The nanobody covered a patch of strands and loops on a ChrR-like cupin domain-containing protein from Pseudomonadota, a surface mixing hydrophobic side chains, acidic groups and exposed backbone. All structures and binding effects here are model predictions, not experimental findings.

Target: MLHLTKSARQYEETGIPGVRFSTVWGENGTGSDFIAFEAGARFPLHDHEGPEEILMVSGKIRFGDLVMSPGDYLRMGPGEQHDAEALEDSVFFLAHIGGAIIKE

Starting nanobody: QVQLVESGGGLVQPRGSLRLSCAASGFDIDDFLMSWYRQAPGKEREMVSTIFLRIGAINYSDSVKGRFTISRDNAKNTVYLHMNSLKPEDTAVYYCNARRNKINPWGQGTQVTVSS

Folding the sequences together gives this model.
């Protein structure tokens, strides 16, 4: 059993300006995180190796052509590329499997 | 013991290519924000590229976008910087960095020199 209160979240830099994350759990690239966006922050277009599930917690984020509000759910498979832009300060829950990007 | 060892630097002609390697030990690179930085003589150290596979985050500085690609090999616990279309302005010592919470190790650096 793993329990994480909202006040216990510890946000760290993702390397993308205005985007931070707080880990719930993780192992070998699989896990769950809360992702926080500052208003106007953008997550650039990228590929996924495994499925991702997103549950909006607060704020408003545009994922590709979709605008997501609190309570909205999104599931994406490999090869479903998208960008994201926060329309206001936002938080979502992310569950993901794998994450390897192999380019030789 | 947490260590980062860079390799692959050298002398290259303009428009040439080079691949830098950062071999990590003592931790899993998938759990860390892995970065390449560079420092040219008389300049401050600057970010070149970052990769954080946990959430699929990849970023490049504007000066290298479209020319450099960051990647990794989990079996070797190694991060790469593929450098193409090299310019004299890319001449610098390139450093590998890993960051997670209070852990922030650096490699010793590898020299890249692009002849003019």
């Amino acid at each position: 059993m793993l329990h994480l209160t909202k006040s216990a979240r510890q946000y760290e830099e993702t390397g993308i300006p205005g985007v931070r994350f707080s880990t719930v759990w993780g192992e070998n690239g699989t896990g769950s995180d809360f992702i926080a966006f500052e208003a106007g922050a953008r997550f650039p277009l990228h590929d996924h190796e495994g499925p991702e599930e997103i549950l909006m917690v607060s704020g408003k984020i545009r994922f590709g052509d979709l605008v997501m509000s609190p309570g909205d759910y999104l599931r994406m498979g490999p090869g479903e590329q998208h960008d994201a832009e926060a329309l206001e300060d936002s938080v979502f829950f992310l569950a993901h499997i794998g994450g390897a990007i192999i380019k030789e | 013991q947490v260590q980062l060892v860079e390799s692959g630097g050298g002398l290259v002609q303009p428009r040439g290519s080079l691949r830098l390697s950062c071999a990590a030990s003592g931790f899993d690179i998938d759990d860390f924000l892995m970065s390449w930085y560079r420092q040219a003589p008389g300049k401050e150290r600057e970010m070149v590229s970052t990769i954080f596979l946990r959430i699929g985050a990849i970023n490049y500085s504007d000066s290298v976008k479209g020319r450099f690609t960051i990647s990794r090999d989990n079996a070797k616990n190694t991060v790469y910087l593929h450098m193409n279309s090299l310019k004299p302005e890319d001449t610098a010592v390139y450093y590998c960095n890993a960051r997670r919470n209070k852990i922030n190790p650096w490699g010793q650096g590898t020299q890249v020199t692009v002849s003019s």

Residues are numbered sequentially along each chain, without an antibody numbering scheme. The binder's CDR2 loop lay against the target's Ile16, Phe21 and Phe43, with its Arg54 salt-bridged to target Asp33. CDR1 touched target Thr14 and Gly15, and Arg100 in CDR3 paired with target Glu12. Each round tested one mutation on the parent, the best design up to that point.

## Round 1: Position 57

With Ala57 to Pro in CDR2, predicted binding went down. Alanine had rested against the target's Ile16 and Phe43, while the proline variant could not be placed with confidence. Proline's ring restricts the backbone and may have distorted the loop. Alanine stayed.

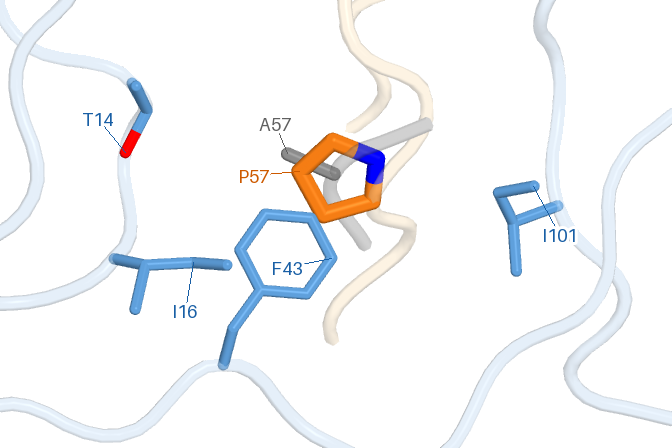
Binder Ala57 to Pro near target Ile16 and Phe43, with the old side chain gray, the new one orange and target residues blue. In every panel, a dashed line is a polar contact in that particular model; some don't hold up in repeat predictions, and the text doesn't count them.

## Round 2: Position 101

Changing Asn101 to Arg in CDR3 increased the binder's predicted affinity. Asparagine had hydrogen-bonded to target Glu12 through its own backbone. Arginine kept that bond and added a salt bridge to the same glutamate, which probably explains the gain. This variant became the parent.

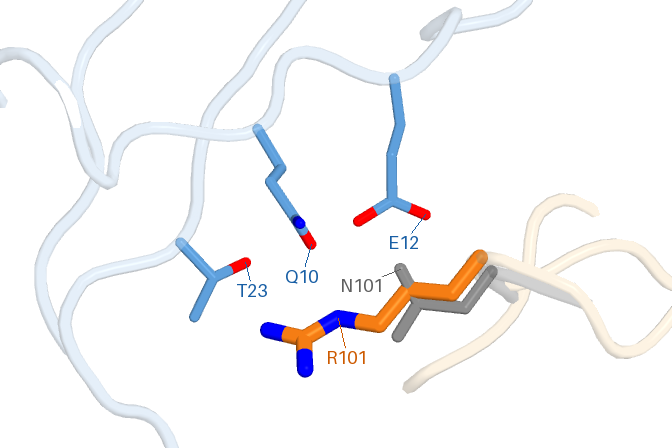
Binder Asn101 to Arg, with target Gln10, Glu12 and Thr23.

## Round 3: Position 28

Once Asp28 became Thr in CDR1, the binder was predicted to hold the target about as before. Neither residue made lasting contact with the target, so the lost charge apparently mattered little. The parent was unchanged.

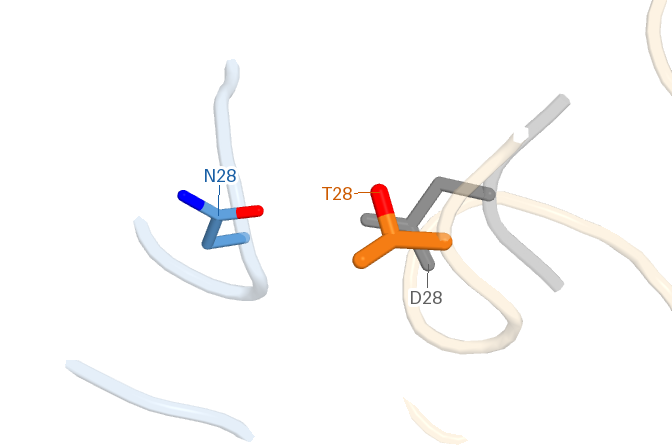
Binder Asp28 to Thr, with target Asn28.

## Round 4: Position 52

With Phe52 to Gly in CDR2, predicted binding fell sharply. The ring had leaned on target Phe21, and without it no reliable binding arrangement emerged. Glycine likely left a hydrophobic gap and a floppier loop, and it was discarded.

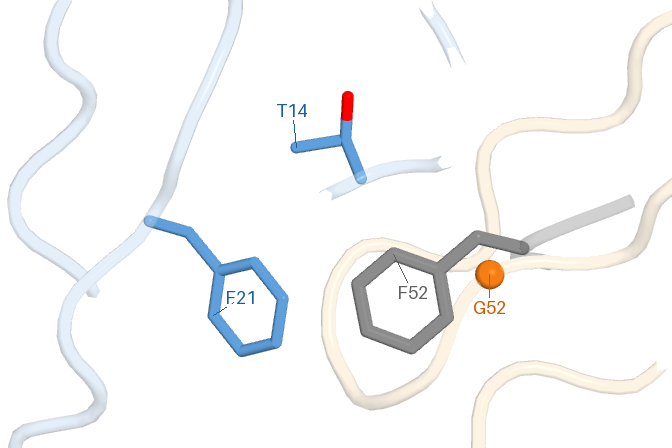
Binder Phe52 to Gly, with target Thr14 and Phe21.

## Round 5: Position 57

The Ala57 to Gly mutation greatly decreased predicted affinity. It removed the methyl group that met target Ile16 and Phe43, and the complex became uncertain. Together with the proline result, this suggested a need for a small side chain on a backbone neither loosened nor locked. Alanine remained.

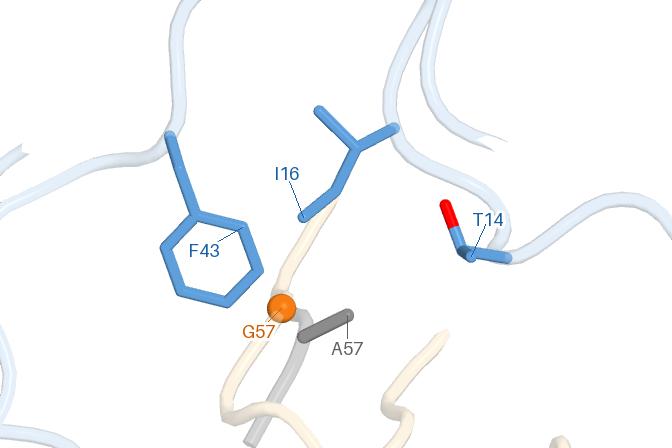
Binder Ala57 to Gly, with target Thr14, Ile16 and Phe43.

## Round 6: Position 55

Carrying Ile55 to Arg in CDR2, the binder was expected to bind far more loosely. Isoleucine had touched target Thr14 in the parent, whereas the arginine variant had no dependable placement. A long, charged side chain probably suited this largely nonpolar spot poorly, and the mutation was dropped.

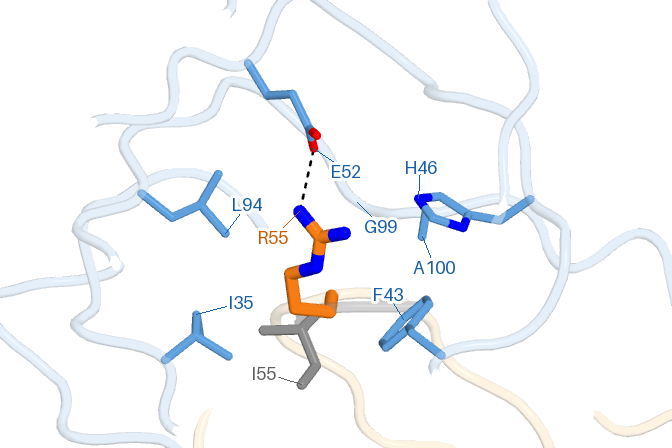
Binder Ile55 to Arg, with target residues including Ile35, Phe43 and Leu94.

## Round 7: Position 52

With Phe52 to Leu, predicted binding went up. Leucine preserved the contact with target Phe21 and also reached Thr14. A smaller, branched hydrophobe seemed to fit between them better than a flat ring, while still filling the space glycine had left empty. Leu52 was carried forward.

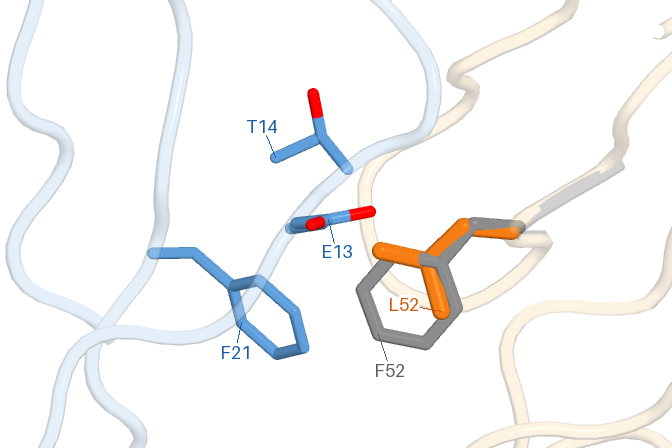
Binder Phe52 to Leu, with target Glu13, Thr14 and Phe21.

## Round 8: Position 55

Swapping Ile55 to Lys lowered predicted affinity. Isoleucine had nestled against target Thr14, Ile35 and Leu94, but lysine instead met Phe21 and formed a salt bridge with Asp33, and the binder shifted.

The binder's Arg54 gained contact with target Asn28 but lost its own bridge to Asp33 and its hydrogen bond to the Trp25 backbone. Binder Asn59 also slipped off target Ile16. The new charge pair apparently came at the expense of an existing one, so Ile55 stayed.

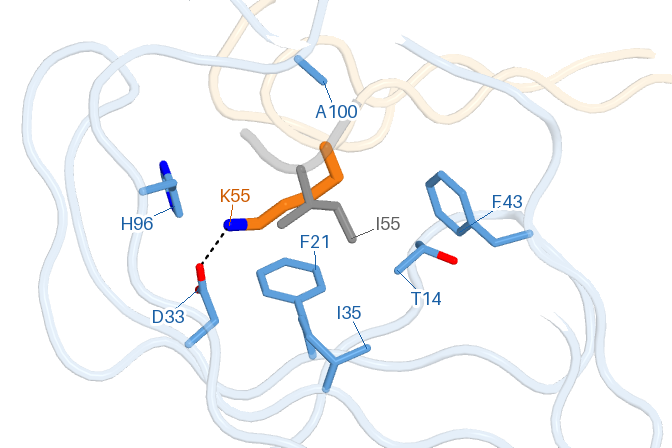
Binder Ile55 to Lys, with target Thr14, Phe21, Asp33 and Ile35.

## Round 9: Position 53

Once Leu53 became Trp in CDR2, the binder was predicted to grip more tightly. Leucine had touched target Ile102, whereas tryptophan spread across Asn28, Gly29, Gly99 and Ile101. Glycines leave backbone exposed, which plausibly gave the broad indole ring a surface to lie on. Trp53 joined the parent.

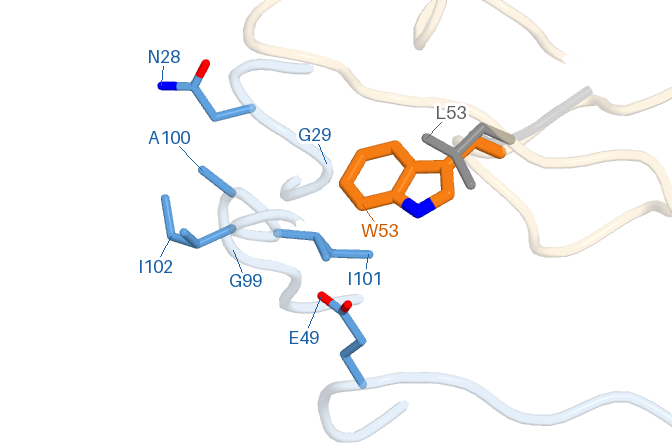
Binder Leu53 to Trp, with target Asn28, Gly29, Gly99, Ile101 and Ile102.

## Round 10: Position 58

With Ile58 to Asp in CDR2, predicted binding dropped steeply. Both residues only grazed target Ile16 and Pro44, so direct contacts did not explain the result. Binder Trp53 did lose hold of target Asn28 and Gly29, hinting that isoleucine helped support the loop's shape. It was retained.

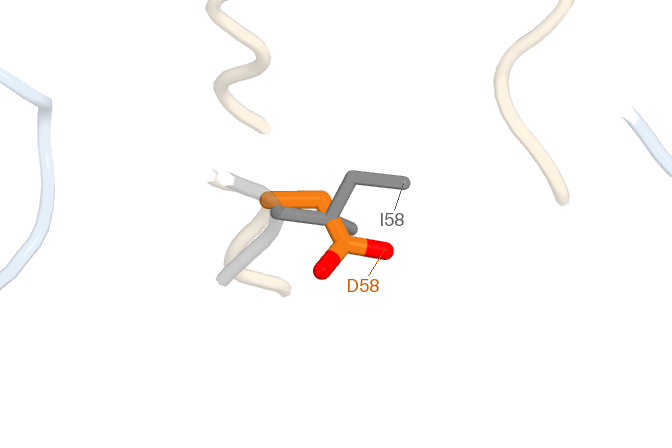
Binder Ile58 to Asp, with no target residue near enough to be drawn.

## Round 11: Position 52

The Leu52 to Tyr mutation cut predicted affinity heavily. Tyrosine still met target Phe21 but no longer touched Thr14. Although binder Arg101 gained a hydrogen bond to target Gln10, the binder lost Leu33's contact with Glu13, Arg54's bond to the Ser32 backbone and Arg100's bond to Thr23. The bulky, hydroxyl-tipped ring may have crowded the site, and leucine stayed.

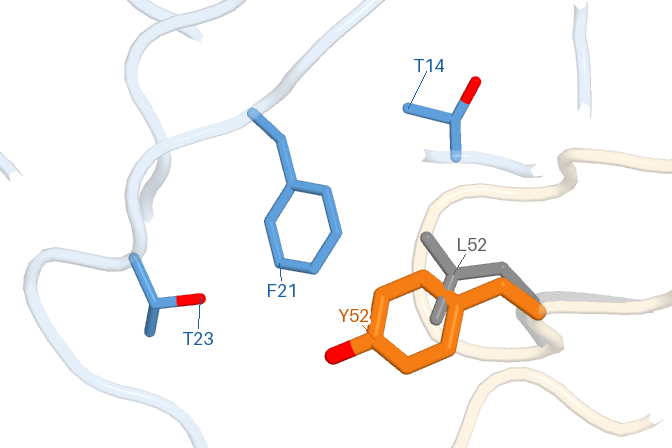
Binder Leu52 to Tyr, with target Thr14, Phe21 and Thr23.

## Round 12: Position 59

With Asn59 to Gly in place in CDR2, the binder was expected to bind more loosely. Asparagine had hydrogen-bonded to the backbone of target Gly15 and rested on Ile16, while glycine merely brushed Ile16. Losing that polar anchor was the likely cost, and the parent kept Asn59.

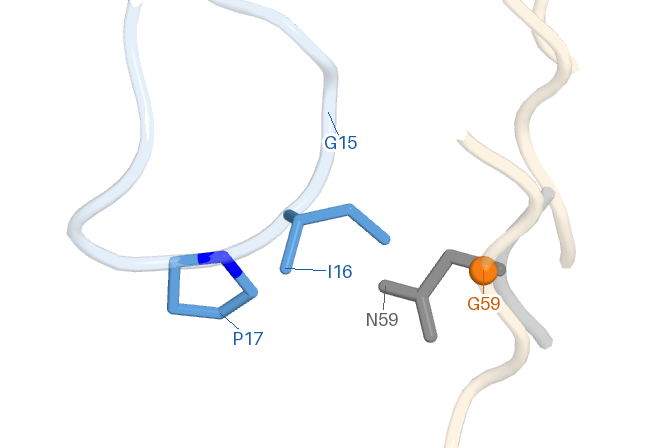
Binder Asn59 to Gly, with target Gly15, Ile16 and Pro17.

## Round 13: Position 53

With Trp53 to Phe, predicted binding declined. Phenylalanine touched target Ile102 and made a backbone-to-backbone hydrogen bond with Ala100, but gave up tryptophan's spread over Asn28, Gly29, Gly99 and Ile101. Binder Arg54 also lost its bond to the target's Ser32 backbone. Breadth seemed to matter more than aromaticity alone, and tryptophan remained.

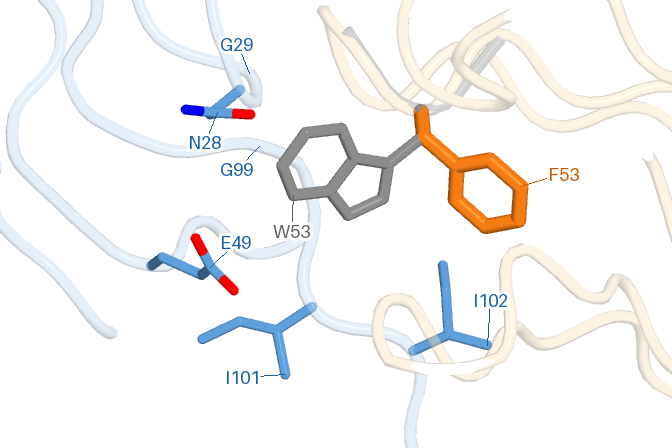
Binder Trp53 to Phe, with target Asn28, Gly29, Gly99, Ile101 and Ile102.

## Round 14: Position 52

Changing Leu52 to Arg greatly reduced predicted affinity. Like tyrosine, arginine kept target Phe21 but lost Thr14, and binder Arg101 picked up a hydrogen bond to Gln10. Meanwhile, the binder's Leu33, Arg54 and Ile55 let go of target Glu13, the Ser32 backbone and Ile35, respectively. The site again appeared to prefer a compact hydrophobe, so Leu52 stayed.

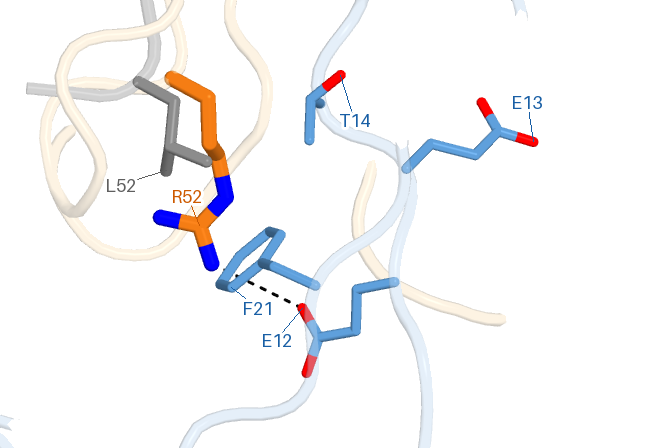
Binder Leu52 to Arg, with target Glu12, Glu13, Thr14 and Phe21.

## Round 15: Position 33

Once Leu33 became Pro in CDR1, the binder was predicted to hold on far more weakly. Leucine had lain along target Glu13, Thr14 and Gly15, while proline touched Thr14 and Phe21.

Binder Thr50 now met target Gly15, and Arg54 traded its bonds to the Trp25 and Ser32 backbones for a hydrogen bond to Thr23 and contact with Gly29. Binder Arg100 lost its salt bridge to target Glu12. The short, rigid residue seemed to unsettle the other loops too, and it was not kept.

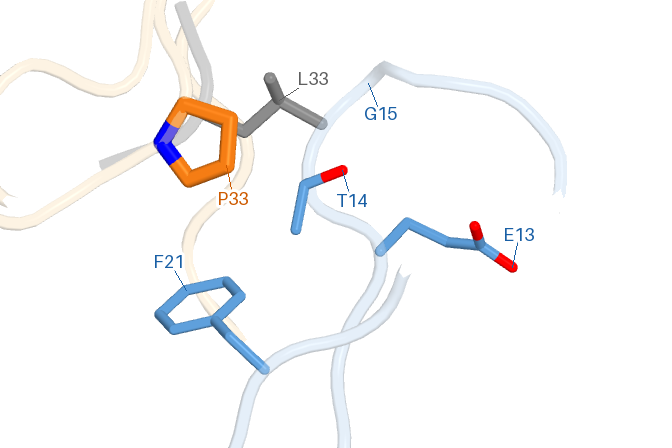
Binder Leu33 to Pro, with target Glu13, Thr14, Gly15 and Phe21.

## Round 16: Position 55

With Ile55 to Leu, predicted binding stayed about level. Leucine kept target Ile35 and exchanged Thr14 for Phe21, though binder Arg54 lost its bond to the Ser32 backbone. Unlike arginine and lysine, a similar-sized hydrophobe was evidently tolerated. The parent kept isoleucine.

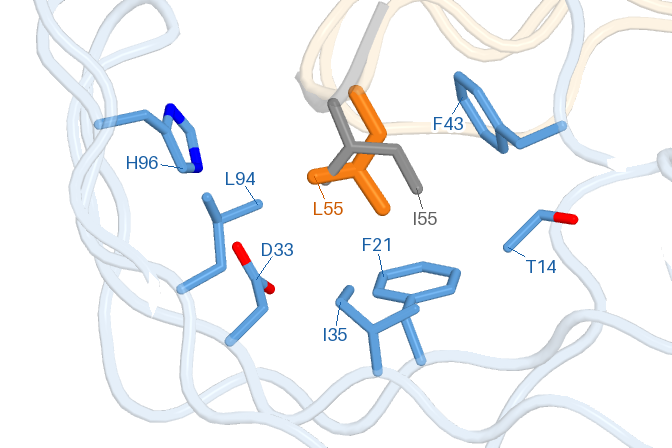
Binder Ile55 to Leu, with target Thr14, Phe21 and Ile35.

## What this target wanted

The best design combined Asn101 to Arg, Phe52 to Leu and Leu53 to Trp. It was predicted to bind far better than the starting nanobody, with a confidently modelled interface.

Final nanobody: QVQLVESGGGLVQPRGSLRLSCAASGFDIDDFLMSWYRQAPGKEREMVSTILWRIGAINYSDSVKGRFTISRDNAKNTVYLHMNSLKPEDTAVYYCNARRRKINPWGQGTQVTVSS

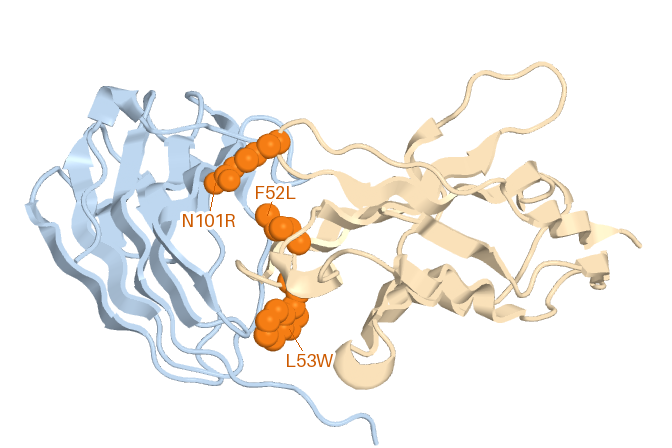
The final complex, with the target pale blue, the binder pale orange and side chains that differ from the start as orange spheres.

The predictions favored a hydrophobic center in the binder's CDR2: leucine at 52 against target Thr14 and Phe21, isoleucine or leucine at 55 against Ile35, and alanine at 57 against Ile16 and Phe43. Beside these, they favored a broad tryptophan at 53 across the target's glycine-containing loops, and Leu33 along target Glu13 to Gly15.

Polar anchors completed the modelled interface. Binder Asn59 bonded to the target's Gly15 backbone, Arg100 and Arg101 paired with Glu12, and Arg54 paired with Asp33, although Arg54 and Arg100 were never varied.

The predictions argued against positive charge at binder positions 52 and 55, tyrosine at 52, aspartate at 58, glycine at 52, 57 or 59, and proline at 33 or 57. They favored new contacts that left the surrounding anchors intact.